# Substitutions in an antibody Fv directed at 4-oxalocrotonate tautomerase

The target is bacterial 4-oxalocrotonate tautomerase: MTTLNITYNGLSTDVPLERETRLTDADVRRIAVELLAPVQTDTFQHYVVDRFHAPGGGERIYLRPKVPFGA

The starting Fv, numbered sequentially along each chain: VH: QVQLVQSGAEVKKPGSSVKVSCKASGGIFSIFVFSWVRQAPGQGLEWMGGINVQSGTANYAQKFQGRVTITADESTSTAYMELSSLRSEDTAVYYCARGPRIATSRSYYYYYRINIWGQGTTVTVSS VL: QSALTQPASVSASPGQSITISCTGTSSDIGRYDAVSWYQQHPGKAPKLLIFDVSQRPSGVSHRFSGSKSGNTASLTISGLQAEDEADYYCASSADDDSLVFGTGTKVTVL

Backbone model:
């Protein structure tokens, strides 16, 4: 049980990945392009991918814009 | 670039069945819902049903319940729609379409939409 | 299942703005922030213009905007251009993972 969370245009979107799938950072960015239907394939190139394990063995993957350092 | 490529045009007799294929290239096939939408000549878009590939669960519009079967084959990245007991009013262009099932920070419930469309398959039902 | 109600046609001159309404129920538009809008030119497959009520895919002109209030969604096309002449359909999620389309609106650029 992996949930992909994508932040885009001030909106956070959860995508349930009910089947276990090993996703690279490139896979995550490609999925985000396909889910949000942007024309430019590099829309998420500079986004950060963060991975966290939930209690009980699940994973949450966050795709979000870089936060300026020391902001 | 993601594309949905559908099988070719069909001419069918009343009472027969038709099965249309929709091959997806690019992307991860299993994370999407594949919908089938038809358009009779001069008419609007009509949702027939869809399949959530992750769960294997298909949902159908009530109008088509019992006549339509929607399936997906992950090994070939292909979705299928089969419509049985064809009538002349089933003459239409049949589109496959793909989109996500998601929830947003403004929504507590999952929902889905259509992001991309196949080229369409013309099915003609005539005696 | 009832289609969402749209006006059959709307026309305006180049440079003007138009608004297309899409009226549904509390089981679709009124419940979900899940309205999408599609443009269809003659002989072509539909193309996504707006998703999730008001979101614009990358590459879609800022002249297209979407909103909703209660059970009614709206698509606005500002600065109308000749290439905007097409059929426009709204769609919404409904209960039990179903979708419902609007009746469609033909836009004519005068």
């Amino acid at each position: 049980m992996t949930t992909l969370n994508i932040t885009y245009n001030g909106l956070s979107t959860d995508v349930p990945l009910e089947r276990e799938t090993r996703l690279t950072d490139a896979d995550v960015r490609r999925i985000a392009v396909e889910l949000l239907a942007p024309v430019q394939t590099d829309t998420f190139q500079h986004y950060v991918v963060d991975r966290f394990h939930a209690p009980g063995g699940g994973e949450r993957i966050y795709l979000r814009p870089k936060v300026p350092f020391g902001a | 670039q993601v594309q949905l490529v559908q099988s070719g045009a069909e001419v069918k007799k009343p009472g027969s069945s038709v099965k249309v294929s929709c091959k997806a290239s690019g992307g991860i096939f299993s994370i999407f819902v594949f919908s089938w939408v038809r358009q009779a000549p001069g008419q609007g878009l009509e949702w027939m049903g869809g399949i959530n590939v992750q769960s294997g669960t298909a949902n159908y519009a009530q109008k088509f319940q019992g006549r339509v079967t929607i399936t997906a084959d992950e090994s070939t990245s292909t979705a299928y729609m089969e419509l049985s007991s064809l009538r002349s009013e089933d003459t239409a262009v049949y589109y496959c379409a793909r989109g996500p099932r998601i929830a947003t920070s403004r929504s507590y419930y999952y929902y889905y939409r259509i992001n991309i469309w196949g080229q369409g398959t013309t099915v003609t039902v005539s005696s | 299942q009832s289609a969402l109600t749209q006006p059959a046609s709307v026309s305006a001159s180049p440079g003007q703005s138009i608004t297309i309404s899409c009226t549904g129920t509390s089981s679709d538009i009124g419940r979900y922030d899940a309205v999408s809008w599609y443009q269809q030119h003659p002989g072509k497959a539909p193309k996504l213009l707006i998703f999730d009520v008001s979101q614009r895919p990358s590459g879609v002109s800022h002249r297209f905007s979407g909103s909703k209030s209660g059970n009614t969604a709206s698509l606005t096309i500002s600065g109308l251009q000749a290439e905007d002449e097409a059929d426009y359909y709204c769609a919404s999620s409904a209960d039990d993972d179903s979708l419902v389309f609007g009746t469609g609106t033909k836009v004519t650029v005068l």

All structures and binding effects described here are inferred by computation, not observed in experiments.

## Round 1: heavy-chain I28→T

Heavy-chain I28, in CDR-H1, packs against R30 and I31 on a target helix. When I28→T is introduced, the predicted complex is tighter, and this becomes the running best.

The threonine hydrogen-bonds to target E34 through both side chain and backbone, while heavy-chain V2 loses its contact with that glutamate. A small polar residue probably suits this partly charged helix face better than a purely greasy one.

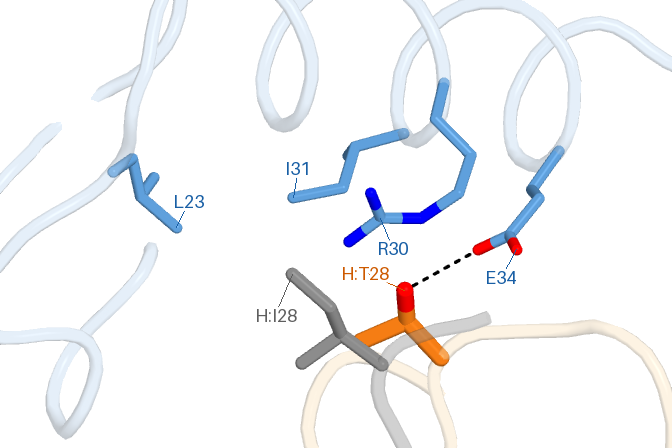
Heavy-chain I28→T beside target L23, R30, I31 and E34, with the old side chain in gray, the new one in orange and target residues in blue. Here and below, any dashes link polar atoms that lie close in one sampled model; the text follows the consensus of the predictions, so the two can differ.

## Round 2: heavy-chain A103→S

Heavy-chain A103, in CDR-H3, makes a backbone-to-backbone hydrogen bond with D14 on a target strand. Under A103→S, predicted binding is essentially unaffected, and the running best stays as it is.

Serine keeps the bond and adds nothing. Since the contact belongs to the main chain, either small side chain seems able to support it.

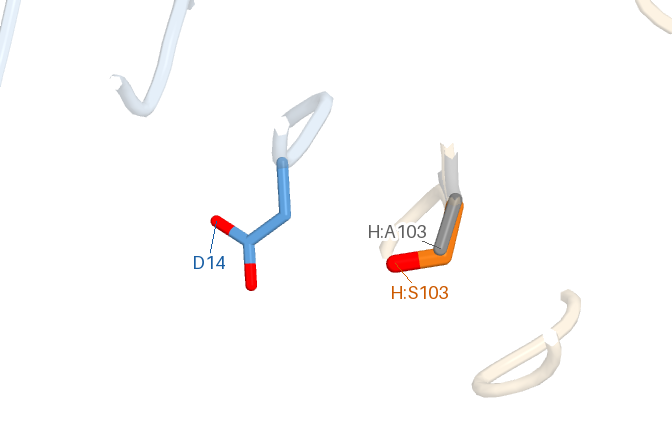
Heavy-chain A103→S next to target D14.

## Round 3: light-chain F51→Y

Light-chain F51 is a framework residue that, in the running best, only grazes target A37. The predicted consequence of F51→Y is preserved binding, and the substitution is not carried forward.

The new hydroxyl reaches the backbone of target L36, and light-chain S58 gains a main-chain hydrogen bond with target A37. The contacts do not explain why these additions bring no benefit.

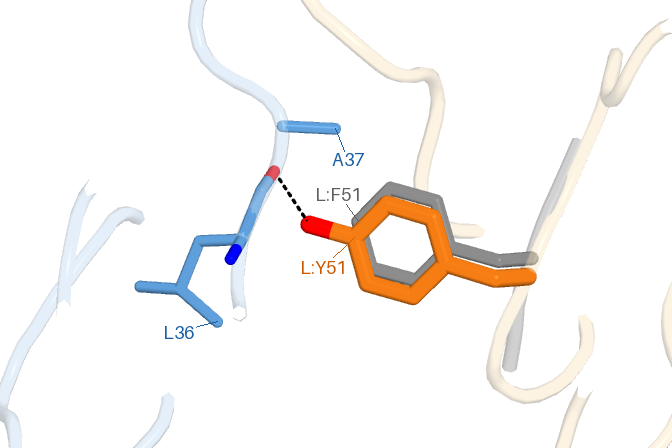
Light-chain F51→Y with target L36 and A37.

## Round 4: heavy-chain R101→K, I102→L, R106→F and N115→R

All four positions lie in CDR-H3. Heavy-chain R101 brushes target D14 and P16, while I102, R106 and N115 rest on target T13, L11 and A37, respectively. Put simply, the set is predicted to make the binder stick less tightly, and it is dropped.

Heavy-chain K101 forms a salt bridge with target E18, L102 extends to target V15, and R115 adds a hydrogen bond to the target E34 backbone. However, heavy-chain F106 finds no stable partner, and light-chain S58 loses a backbone bond to target P38. These losses may outweigh the gains, but no single substitution can be blamed.

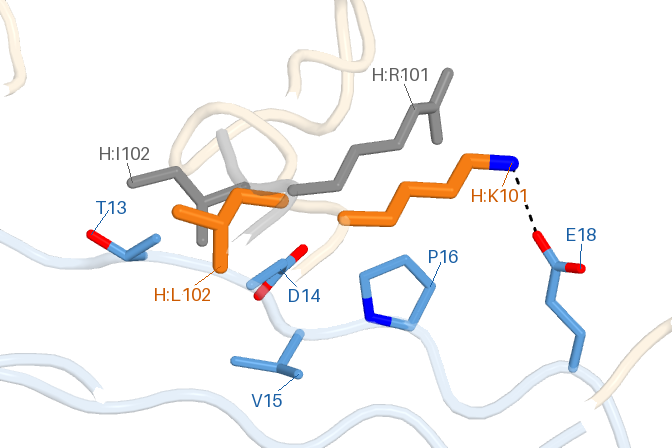
Heavy-chain I102→L and R101→K with target T13, D14, V15, P16 and E18.

## Round 5: heavy-chain I31→H

Heavy-chain I31, in CDR-H1, sits against target L17, E20, I31 and L35, a mostly hydrophobic patch between strand and helix. I31→H appears to impair predicted binding severely, so the isoleucine stays.

The variant cannot be placed on the target with confidence, leaving no new contacts to interpret. A flat, polar imidazole is probably a poor fit among these aliphatic side chains.

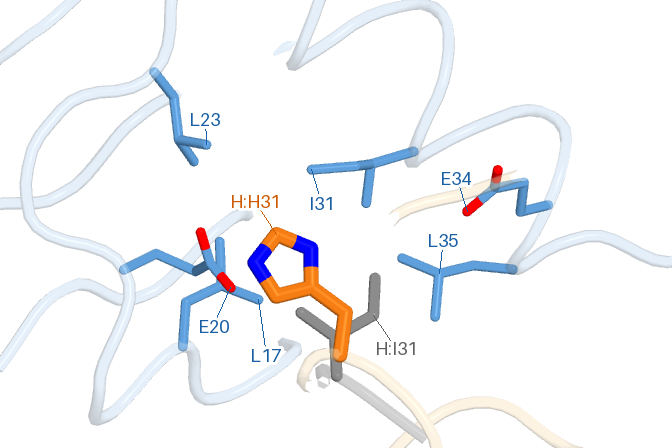
Heavy-chain I31→H, with the variant laid onto the earlier design's pose, among target L17, E20, L23, I31, E34 and L35.

## Round 6: heavy-chain F32→W and Q54→N

Heavy-chain F32, in CDR-H1, lies on target E34 and L35. Heavy-chain Q54, in CDR-H2, packs on target L17 and hydrogen-bonds with P16, E18 and R19. The predicted effect on affinity is strongly beneficial, and the pair enters the running best.

The tryptophan rests on target E34. The asparagine keeps the L17 packing, binds the backbone of target E18 and R19, and adds a hydrogen bond to T21. Elsewhere, heavy-chain I102 gains target V15 and N115 bonds to the E34 backbone, although heavy-chain T28 loses its side-chain bond to E34 and light-chain S58 its bond to P38. The shorter amide may fit the target loop better and the indole may seat better on the helix, but their contributions cannot be separated.

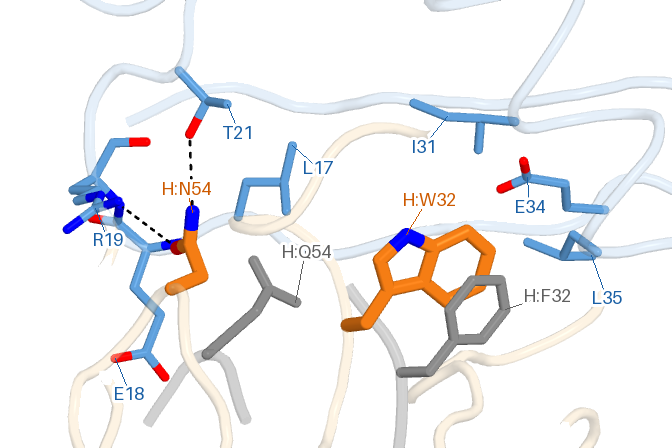
Heavy-chain Q54→N and F32→W with target L17, E18, R19, T21, I31, E34 and L35.

## Round 7: heavy-chain Y110→W

Heavy-chain Y110, in CDR-H3, packs against target P16. When Y110→W is introduced, the modelled complex is much weaker, and the running best is unchanged.

The indole touches both D14 and P16 of the target, and heavy-chain N54 picks up target E18. But N54 loses its bond to target T21, and heavy-chain I102 comes off target V15. The larger ring may gain its local contact by unsettling its neighbours.

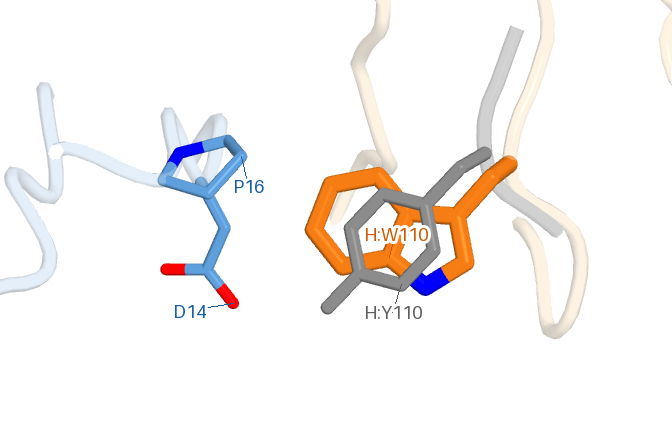
Heavy-chain Y110→W with target D14 and P16.

## Round 8: light-chain F51→Y

This substitution returns on a background that now carries heavy-chain W32 and N54, where light-chain F51 packs on target L36 and A37. Under F51→Y, predicted binding is better, and the variant becomes the running best.

Tyrosine keeps the ring against target L36 and hydrogen-bonds to its backbone, a natural arrangement at the end of a helix, where carbonyls often lack partners. Heavy-chain I102 gains target D14, heavy-chain N115 bonds to the target L35 backbone, and light-chain Q55 bonds to target N9. The contrast with round 3 suggests that the hydroxyl's value depends on how the rest of the Fv sits.

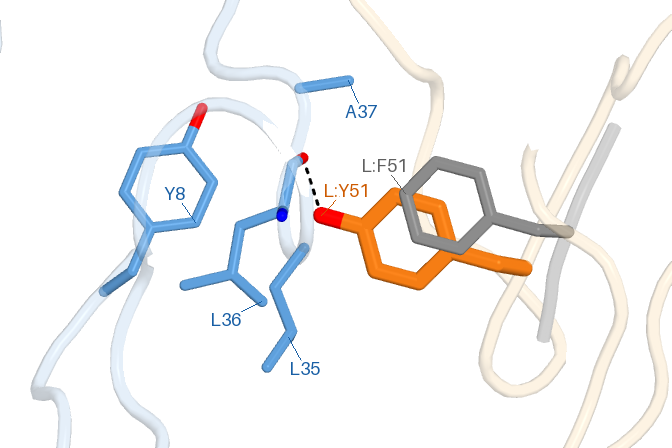
Light-chain F51→Y with target Y8, L35, L36 and A37.

## Round 9: light-chain S58→Y

Light-chain S58, in CDR-L2, shares a main-chain hydrogen bond with target A37, in the loop after the helix. The predicted consequence of S58→Y is greatly weakened binding, and it is not kept.

The backbone bond shifts to target P38, and the tyrosine packs on V39 and Q40 and hydrogen-bonds to Q40. Heavy-chain N115 gains target A37, while I102 loses target D14. The rigid ring may force an unfavourable shift along the loop, though the contacts alone hardly explain so large a penalty.

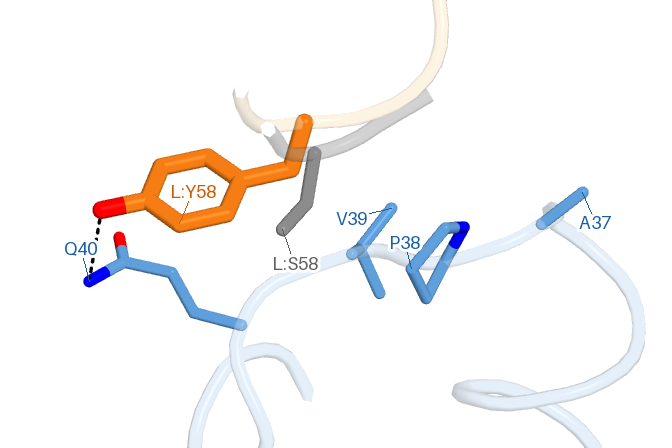
Light-chain S58→Y with target A37, P38, V39 and Q40.

## Round 10: heavy-chain Y110→W

Heavy-chain Y110 still lies on target P16, now with light-chain Y51 in the background. Put simply, Y110→W is predicted to make this binder stick far less tightly, and it is again discarded.

Tryptophan covers target D14 and P16 as before. Heavy-chain N54 once more loses target T21, and I102 loses target D14 and V15. The repetition supports the idea that this ring disturbs contacts around it.

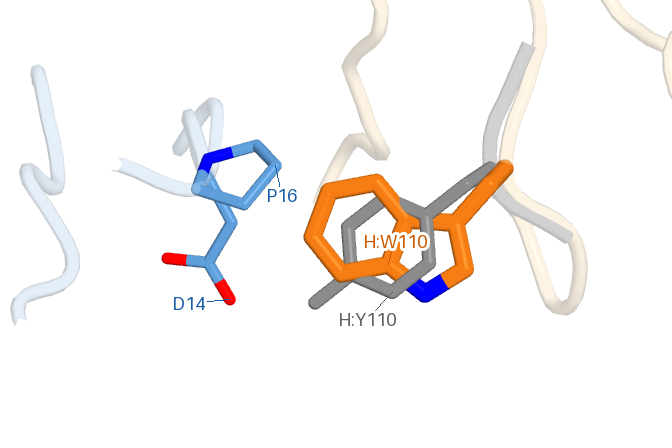
Heavy-chain Y110→W beside target D14 and P16.

## Round 11: heavy-chain A103→S

In the running best, heavy-chain A103 still pairs with the backbone of target D14. A103→S appears to have no real effect on predicted binding, so alanine remains.

The same main-chain bond survives, and the hydroxyl again finds no partner on the target.

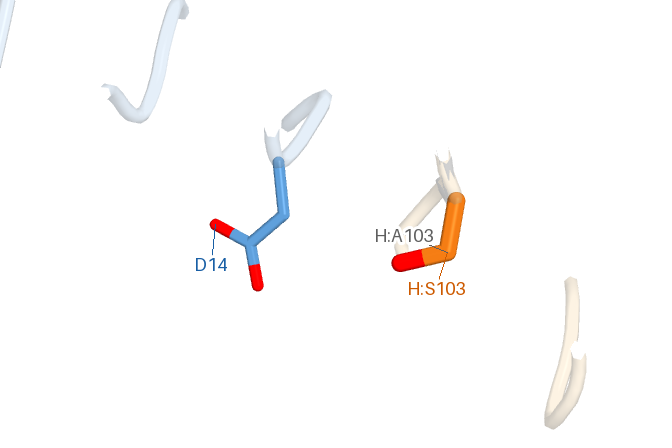
Heavy-chain A103→S alongside target D14.

## Round 12: heavy-chain Y110→Q

Here a flexible amide replaces the heavy-chain tyrosine that rests on target P16. The expected effect on affinity is strongly detrimental, and the running best stands.

Glutamine makes no lasting contact with the target. Heavy-chain I102 again loses target D14 and V15, and T28 loses a hydrogen bond to target R30. As tryptophan keeps P16 and also fares badly, the loosening of I102 looks like the common thread.

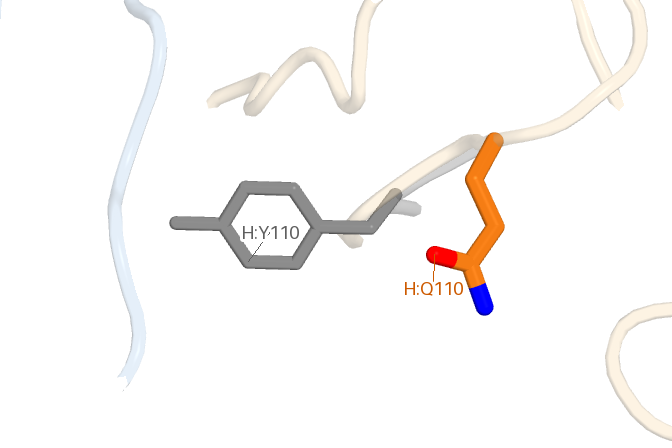
Heavy-chain Y110→Q, with the old binder laid onto the new pose and no target residue close enough to draw.

## Round 13: heavy-chain Y110→D and R113→V, light-chain P57→T and S58→G

In CDR-H3, heavy-chain Y110 touches target P16 and R113 hydrogen-bonds to the target L35 backbone. In CDR-L2, light-chain P57 skims target A37 and S58 bonds to its backbone. When all four substitutions are introduced, the predicted complex is much weaker, and none is retained.

Heavy-chain D110 and V113 both lose hold of the target, while light-chain T57 and G58 shift toward target L36. Heavy-chain R101 gains target P16 and a salt bridge with E18, and light-chain Q55 gains target L11. Yet heavy-chain N54 loses target T21, and I102 loses D14 and V15. That echoes the earlier position 110 variants, though removing the arginine's hydrogen bond may also matter.

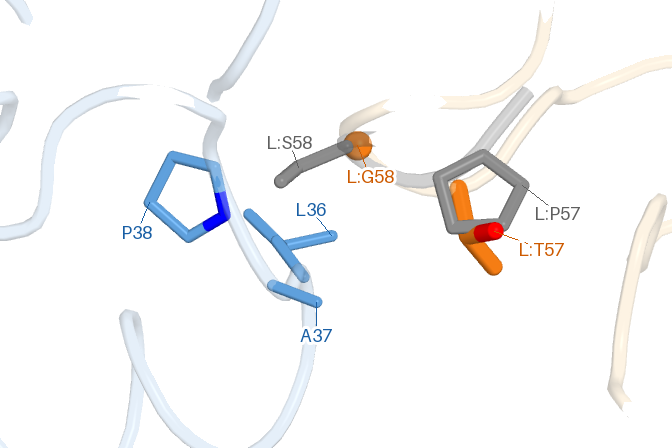
Light-chain S58→G and P57→T, with the old binder laid onto the new pose, beside target L36, A37 and P38.

## Round 14: heavy-chain G27→Q, W32→L, A103→Y and R113→W

In CDR-H1, heavy-chain G27 lies lightly against target R30 and E34, and W32 packs on E34 and L35. In CDR-H3, A103 and R113 bond to the backbone of target D14 and L35, respectively. Under these substitutions, predicted binding is far worse, and the set is rejected.

No reliable binding geometry emerges. The set removes an aromatic ring and an arginine from the helix contact and adds bulk at two small positions, any of which could be responsible.

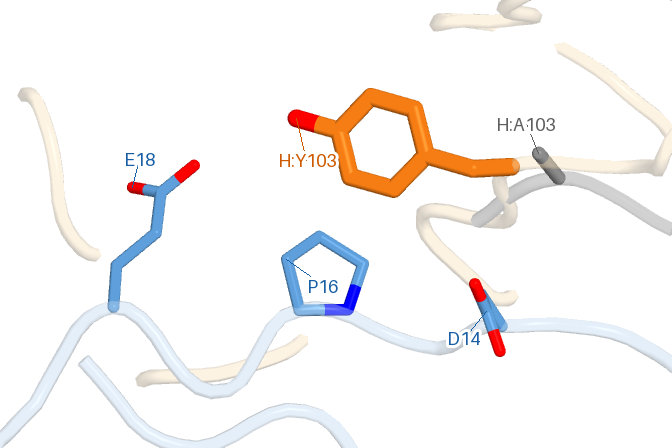
Heavy-chain A103→Y with target D14, P16 and E18.

## Round 15: heavy-chain S55→K and light-chain Y51→D

Heavy-chain S55, in CDR-H2, just reaches target E18, while light-chain Y51 packs on target L36 and bonds to its backbone. The predicted consequence of the pair is sharply weakened binding, so neither is kept.

The lysine packs on target E18 without forming a salt bridge, and the aspartate has no stable contact. Heavy-chain T28 and S30 gain hydrogen bonds to target E34 and E20, respectively, but heavy-chain V2 and the R98 salt bridge both come off E34, and N54 loses target T21. A short carboxylate can neither cover a leucine nor donate to a carbonyl, which is a plausible cause, though the lysine may contribute.

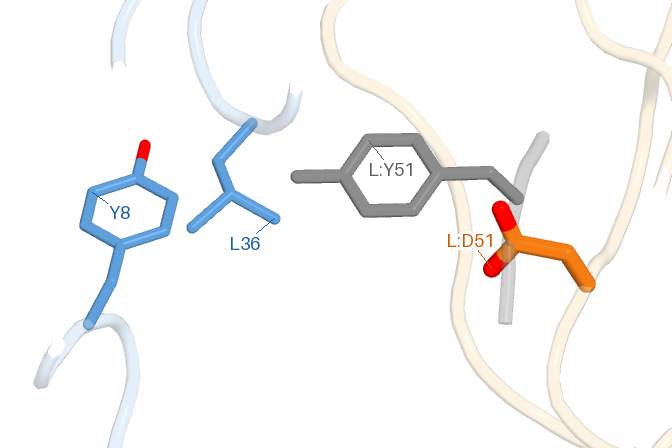
Light-chain Y51→D with target Y8 and L36.

## Round 16: heavy-chain W32→S and light-chain Q55→N

Heavy-chain W32 covers target E34 and L35, and light-chain Q55, in CDR-L2, hydrogen-bonds to target N9. Put simply, the pair is expected to make the binder stick much less tightly, and the running best holds.

The model yields no trustworthy placement. Serine probably leaves a gap against the helix, and asparagine may fall short of N9. Round 14 also removed W32 and also lacked a reliable placement, but neither round isolates that change.

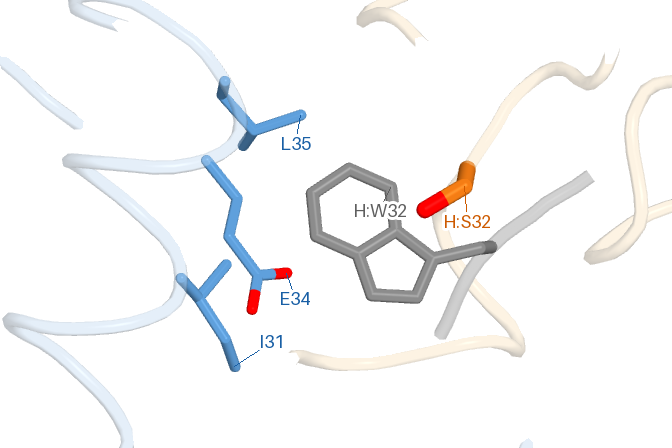
Heavy-chain W32→S with target I31, E34 and L35.

## Round 17: heavy-chain I31→V, A103→S and Y110→V, light-chain S58→R

Heavy-chain I31 packs on target L17 and I31, A103 pairs with the target D14 backbone, and Y110 rests on target P16. Light-chain S58 bonds to the target A37 backbone. Together, the substitutions appear to improve predicted binding, and all four join the running best.

Heavy-chain V31 and S103 keep their predecessors' contacts. Light-chain R58 preserves the A37 bond, unlike tyrosine in round 9, and lays its flexible side chain along target V39 and T41. Heavy-chain W32 gains target I31 and T104 gains target T13, while T28 loses its bond to target R30.

Heavy-chain V110 makes no steady target contact, so touching P16 is evidently dispensable in this combination. This time heavy-chain I102 keeps its packing, perhaps because a compact, β-branched residue preserves the loop's shape. The gain cannot be assigned to one substitution, although S103 alone was neutral twice.

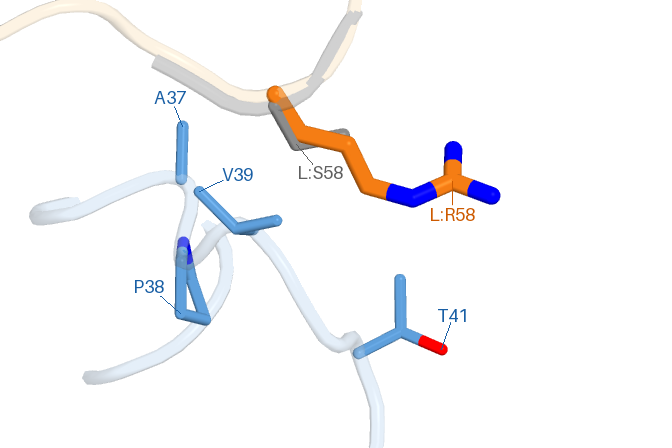
Light-chain S58→R with target A37, P38, V39 and T41.

## Round 18: light-chain Y51→N

Light-chain Y51 still provides both packing and a hydrogen bond at target L36. The predicted effect of Y51→N on affinity is detrimental, and tyrosine stays.

Asparagine makes no persistent contact, and light-chain Q55 loses target N9, although heavy-chain T104 gains target L11. Like aspartate, it is probably too short to do the ring's job.

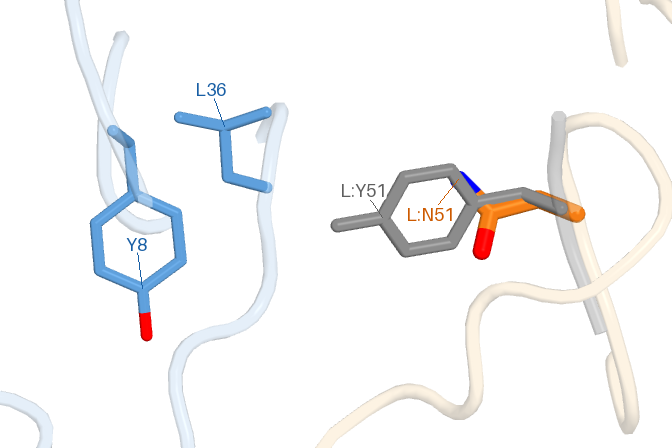
Light-chain Y51→N with target Y8 and L36.

## The final design

The overall best is the design from round 17: VH: QVQLVQSGAEVKKPGSSVKVSCKASGGTFSVWVFSWVRQAPGQGLEWMGGINVNSGTANYAQKFQGRVTITADESTSTAYMELSSLRSEDTAVYYCARGPRISTSRSYYVYYRINIWGQGTTVTVSS VL: QSALTQPASVSASPGQSITISCTGTSSDIGRYDAVSWYQQHPGKAPKLLIYDVSQRPRGVSHRFSGSKSGNTASLTISGLQAEDEADYYCASSADDDSLVFGTGTKVTVL

It carries heavy-chain I28→T, I31→V, F32→W, Q54→N, A103→S and Y110→V, with light-chain F51→Y and S58→R. Its interface is modelled with confidence, and it is predicted to bind far better than the starting Fv.

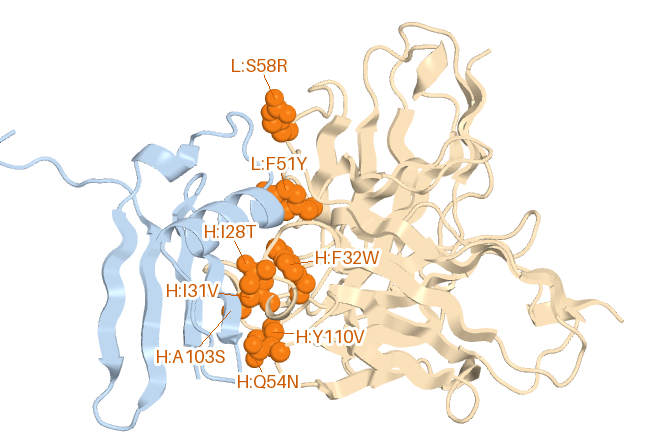
The whole final complex, with the target in pale blue, the binder in pale orange and side chains that differ from the start as orange spheres.

## What this target wants from a binder

On the target helix and neighbouring L17, the predictions favor a small polar residue at heavy-chain 28, a branched aliphatic at 31 and a large aromatic at 32. Heavy-chain R98 pairs with target E34, while R113 and N115 bond to the helix backbone. Light-chain 51 does best as tyrosine, which offers target L36 both a ring and a hydrogen-bond donor.

Along the target strand, CDR-H3 binds the backbone of S12 and D14 through heavy-chain 105 and 103, where alanine and serine at 103 are interchangeable. Heavy-chain I102 packs across target T13 to V15, and variants that loosen it fare poorly. In the target loops, the favored design places heavy-chain N54 against E18, R19 and T21, heavy-chain E74 against R19, and light-chain R58 along A37, V39 and T41.

The predictions disfavor histidine at heavy-chain 31, tryptophan or glutamine at heavy-chain 110, short polar residues at light-chain 51 and tyrosine at light-chain 58. Shrinking heavy-chain W32 or replacing R113 also looks risky, though each was tried only in combination. Extra contacts at one position often fail to improve predicted binding when established ones are lost elsewhere.